Engineer: How can a small helical protein grip a surface where exposed aromatic and aliphatic side chains lie among charged, polar loops? It has to cover the greasy parts without stranding polar groups away from water. Here the target is a DUF3553 domain-containing protein from Leptospirillum, and the minibinder has 92 residues.

Target: MIDDPEITTRVFLRFSDRASHRDHPEWGEGKVVHLSTSTLPGGAAYVRILFEDGQERTFNNDLNDDRCAYYMGLVKVIKGPGGILFQR

Starting binder: SEGESEEERKERLRRIIEILEELEASPELQAMMDKEPKEDVMLAVVQIIAARANMSPRQRKALYKRFRRALIEEGFKDMLERMKKAAEKALQ

Analyst: Every structure and binding outcome here is predicted from modeled complexes, not measured.

Engineer: Does the binder mutation Ala44 to Ile hurt or help?

Analyst: It hurts predicted binding. On helix 3, alanine touches the target's Phe86. Isoleucine adds the target's Ile78, but the binder's Gln47 loses its hydrogen bond to the target's Tyr70 backbone. The bulk may nudge the helix. The starting binder remains the working design.

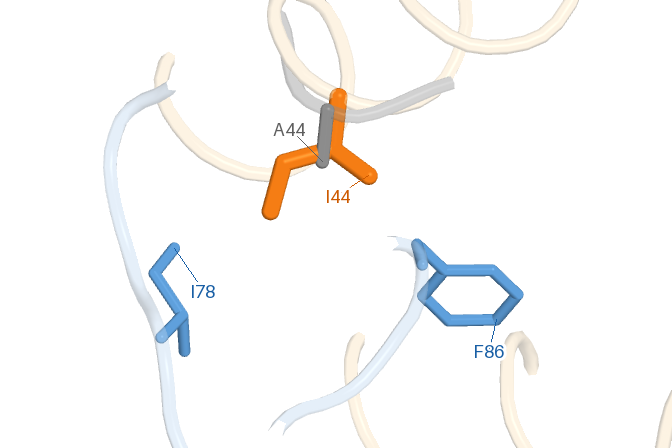
Ala44 to Ile near target Ile78 and Phe86, with the old side chain gray, the new one orange and target residues blue. Each close-up shows one of several predicted models, with close polar atoms joined by dashes; some don't hold up in repeat predictions, and the text doesn't count them.

Engineer: How does Tyr64 to Asp compare with the working design?

Analyst: It falls far short in predicted affinity. This helix 4 tyrosine lies against the target's Leu63, Tyr70 and Tyr71; with aspartate, the binder cannot be placed reliably. A small, charged group probably suits that hydrophobic patch poorly. Tyrosine stays.

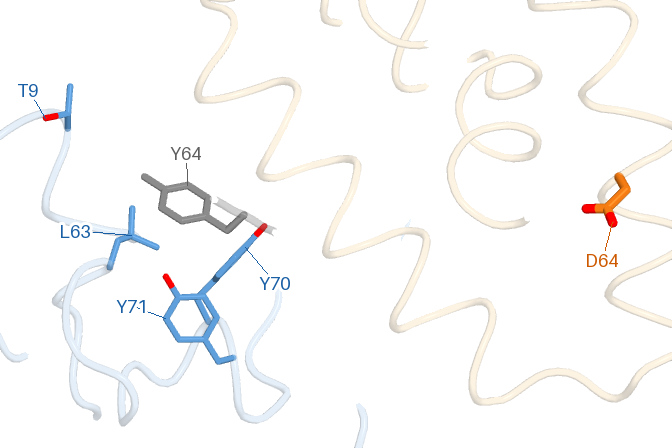
Tyr64 to Asp, overlaid on the earlier pose, with target Thr9, Leu63, Tyr70 and Tyr71.

Engineer: Does Leu43 to Met make the binder stickier?

Analyst: Yes, it is predicted to be stickier. Both residues, on helix 3, touch the target's Tyr70 and share a backbone hydrogen bond with it. Methionine, longer and more flexible, also reaches the target's Phe12 and Leu63, which plausibly explains the gain. This candidate becomes the working design.

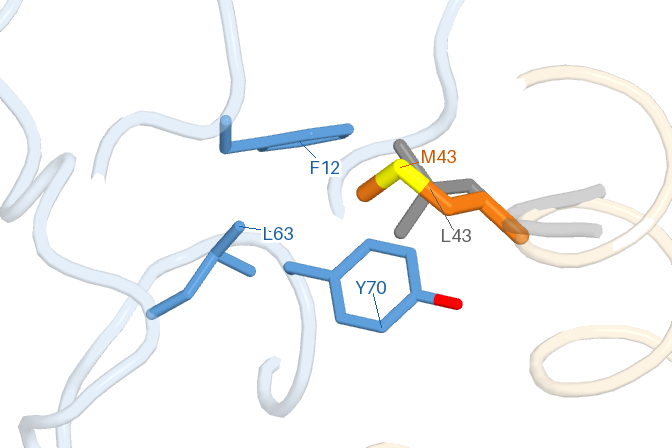
Leu43 to Met beside target Phe12, Leu63 and Tyr70.

Engineer: Does Val46 to Phe help or hurt?

Analyst: It hurts predicted binding badly. Valine, on helix 3, rests against the target's Tyr70, which phenylalanine only grazes. The binder's Leu29 gains contact with the target's Phe86, so the ring may fit poorly and shift the binder. Valine stays.

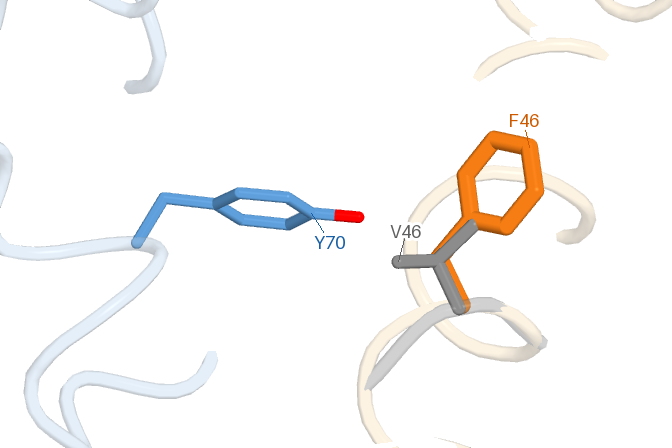
Val46 to Phe beside target Tyr70.

Engineer: Where does Arg68 to Gln stand against the working design?

Analyst: It matches closely in predicted affinity. Arginine on helix 4 leans on the target's Thr9, and the shorter glutamine hardly reaches it, so that contact seems dispensable. The working design is unchanged.

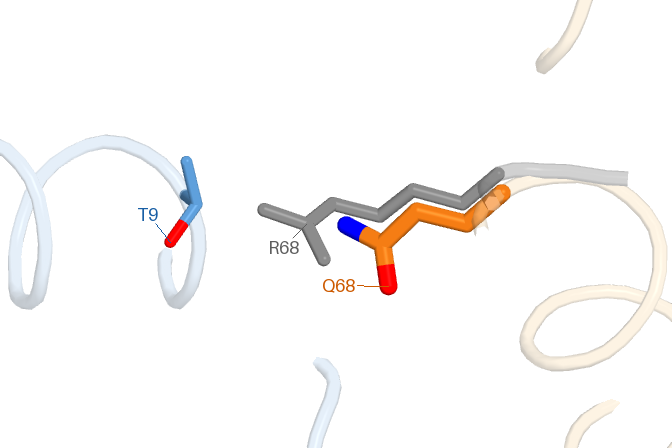
Arg68 to Gln near target Thr9.

Engineer: Is the binder stickier with Glu36 to Ser?

Analyst: No, it is predicted to be much less sticky. Glutamate, in the loop before helix 3, lies against the target's Ile78. With serine there is no dependable bound arrangement; it may be too short to hold that edge. The mutation is dropped.

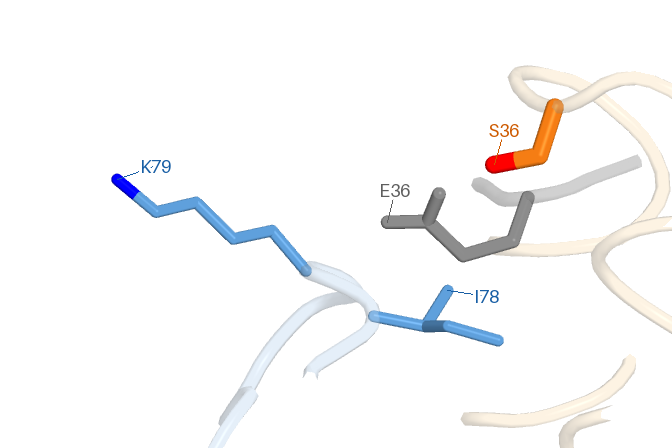
Glu36 to Ser near target Ile78 and Lys79.

Engineer: Does Met32 to Leu hurt or help?

Analyst: Neither, in the prediction. This helix 2 position trades contact with the target's Gly82 for Phe86, apparently an even exchange between nonpolar side chains. Methionine stays.

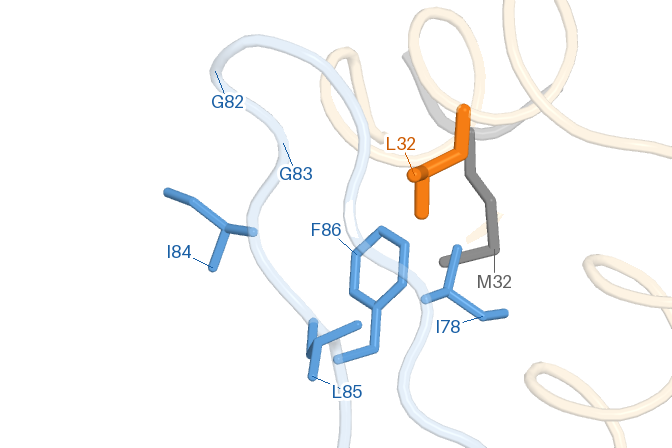
Met32 to Leu near target Ile78 and the stretch from Gly82 to Phe86.

Engineer: How does Arg58 to Ala compare?

Analyst: Its predicted affinity is about the same. Alanine gives up a salt bridge from helix 4 to the target's Asp66. Water may compete for that pairing, leaving it little net value. Arginine stays.

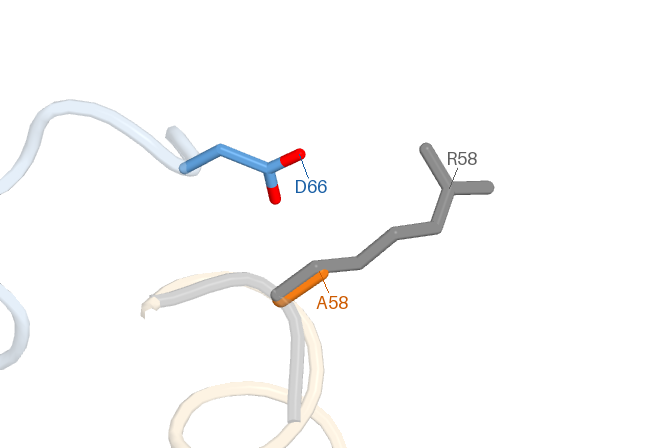
Arg58 to Ala near target Asp66.

Engineer: Does Glu36 to Asn make it stickier?

Analyst: Yes, stickier by prediction. Asparagine keeps the loop's contact with the target's Ile78, adds Lys79 and hydrogen-bonds to that lysine's backbone. The binder's Glu28, Lys35 and Gln47 also gain contacts. Since serine is neutral too, the amide's reach and geometry probably matter more than removing the charge. This becomes the working design, carrying Met43 and Asn36.

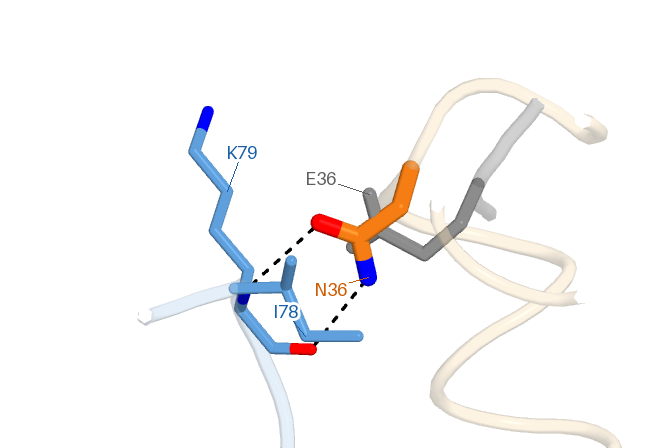
Glu36 to Asn beside target Ile78 and Lys79.

Engineer: Does Tyr64 to Phe help or hurt?

Analyst: Neither, as modeled. Phenylalanine keeps the target's Leu63 and Tyr70 and touches Tyr71, while the binder's Ala51 and Arg52 lose the target's Phe86. Set beside the aspartate result, this suggests the ring matters and the hydroxyl is optional. Tyrosine stays.

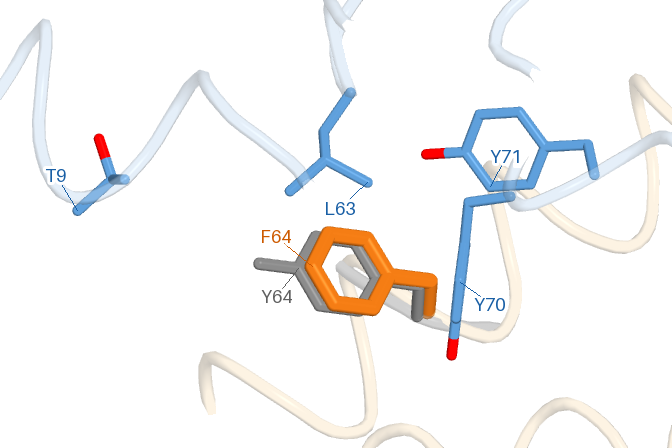
Tyr64 to Phe with target Thr9, Leu63, Tyr70 and Tyr71.

Engineer: How does Arg58 to Lys measure up?

Analyst: It is level with the working design in predicted affinity. Lysine preserves the positive charge but not the salt bridge to the target's Asp66, which again looks expendable. Nothing is carried forward.

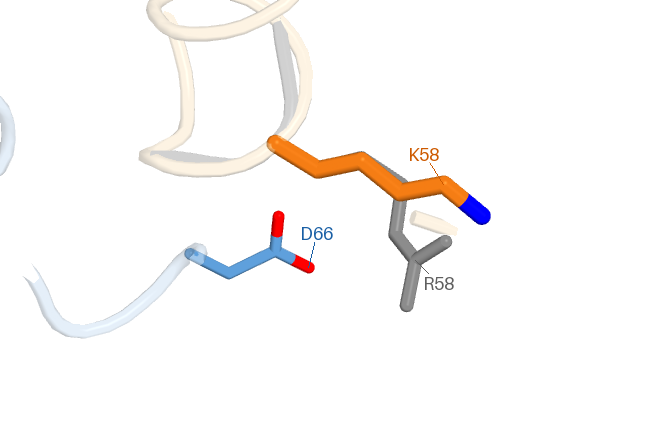
Arg58 to Lys near target Asp66.

Engineer: Is it stickier with Ile48 to Val?

Analyst: No, about equally sticky in the prediction. The smaller side chain on helix 3 releases the target's Leu85 but keeps Phe86, which may be enough. Isoleucine stays.

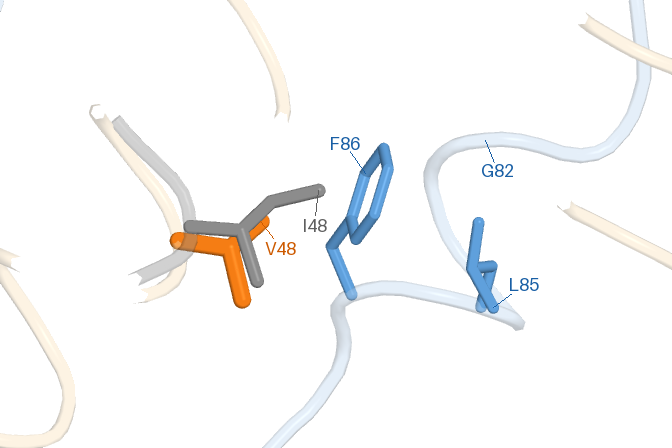
Ile48 to Val near target Gly82, Leu85 and Phe86.

Engineer: Does Lys65 to Arg hurt or help?

Analyst: Neither is predicted. Lysine on helix 4 hydrogen-bonds to the target's Asn64, whereas arginine only brushes it. That bond seems to add little. Lysine stays.

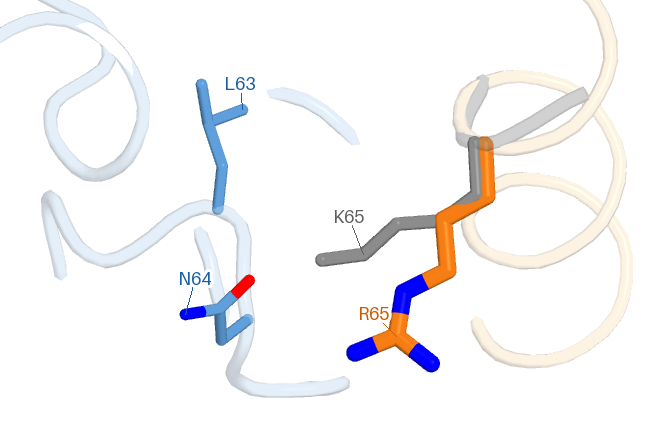
Lys65 to Arg near target Leu63 and Asn64.

Engineer: How does Arg58 to Tyr compare?

Analyst: Predicted affinity is essentially unchanged. Tyrosine also loses the salt bridge and scarcely meets the target's Asp66. Small, charged and aromatic residues all appear acceptable here. Arginine stays.

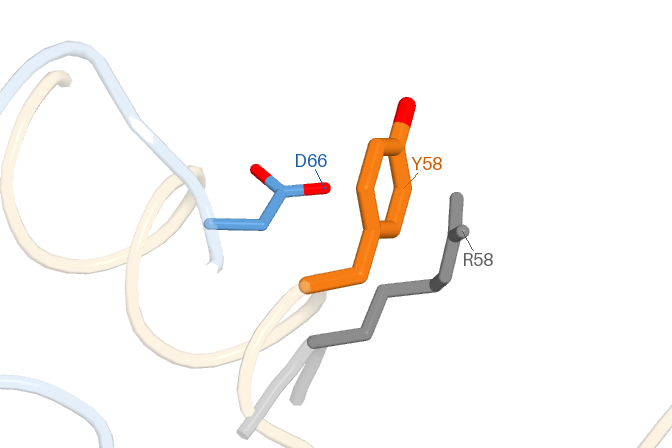
Arg58 to Tyr near target Asp66.

Engineer: Does Glu28 to Asp make it stickier?

Analyst: No, its predicted stickiness is similar. The shorter acid on helix 2 still touches the target's Pro81 and Ile84 but loses Leu85. Other binder contacts with Leu85 and Phe86 also lapse, suggesting a forgiving edge. Glutamate stays.

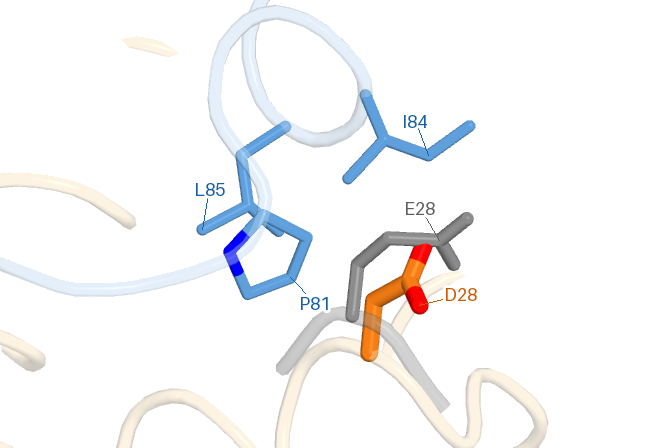
Glu28 to Asp near target Pro81, Ile84 and Leu85.

Engineer: Does Met43 to Tyr help or hurt?

Analyst: Neither, by prediction. Tyrosine retains the contacts with the target's Phe12, Leu63 and Tyr70, and the backbone hydrogen bond. Spanning that patch, which leucine does not, seems more important than the side chain's exact shape. Methionine stays.

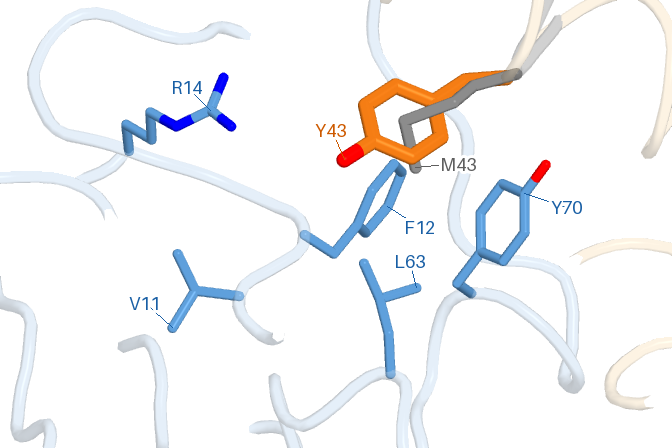
Met43 to Tyr among target Val11, Phe12, Arg14, Leu63 and Tyr70.

Engineer: Where does Arg60 to Leu stand?

Analyst: It matches the working design in predicted affinity. Both helix 4 residues lie against the target's Tyr71, so that contact apparently needs no charge. Arginine stays.

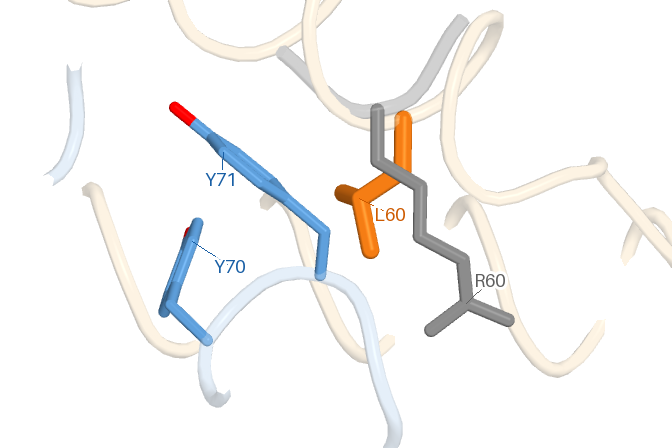
Arg60 to Leu near target Tyr70 and Tyr71.

Engineer: Which design comes out best overall?

Analyst: The one carrying Leu43 to Met and Glu36 to Asn. It is predicted to bind far better than the start, with a confidently modeled interface.

Final binder: SEGESEEERKERLRRIIEILEELEASPELQAMMDKNPKEDVMMAVVQIIAARANMSPRQRKALYKRFRRALIEEGFKDMLERMKKAAEKALQ

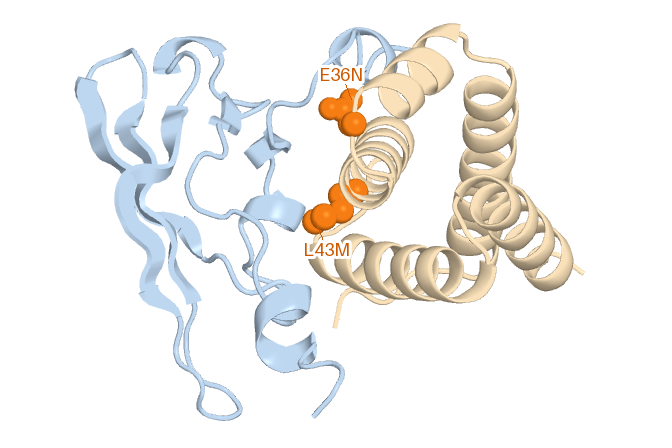
The final complex, target pale blue and binder pale orange, with Met43 and Asn36 as orange spheres.

Engineer: What does this target want from a binder?

Analyst: The predictions favor covering its hydrophobic patch of Phe12, Leu63, Tyr70 and Tyr71. On the binder, that means a far-reaching methionine or tyrosine at 43, an aromatic ring at 64, and compact neighbors such as Ala44 and Val46. At 36 they favor asparagine, whose amide can meet the target's Lys79 backbone.

The binder's Asp40 and Lys61 form salt bridges with the target's Lys76 and Asp66, and its Gln47 hydrogen-bonds to the target's backbone, but no candidate varies them, so their importance is unknown. Binder positions 28, 32, 48, 58, 60, 65 and 68 tolerate the mutations tried. The predictions argue against extra bulk at 44 or 46, serine at 36, and a short acidic side chain in place of the ring at 64.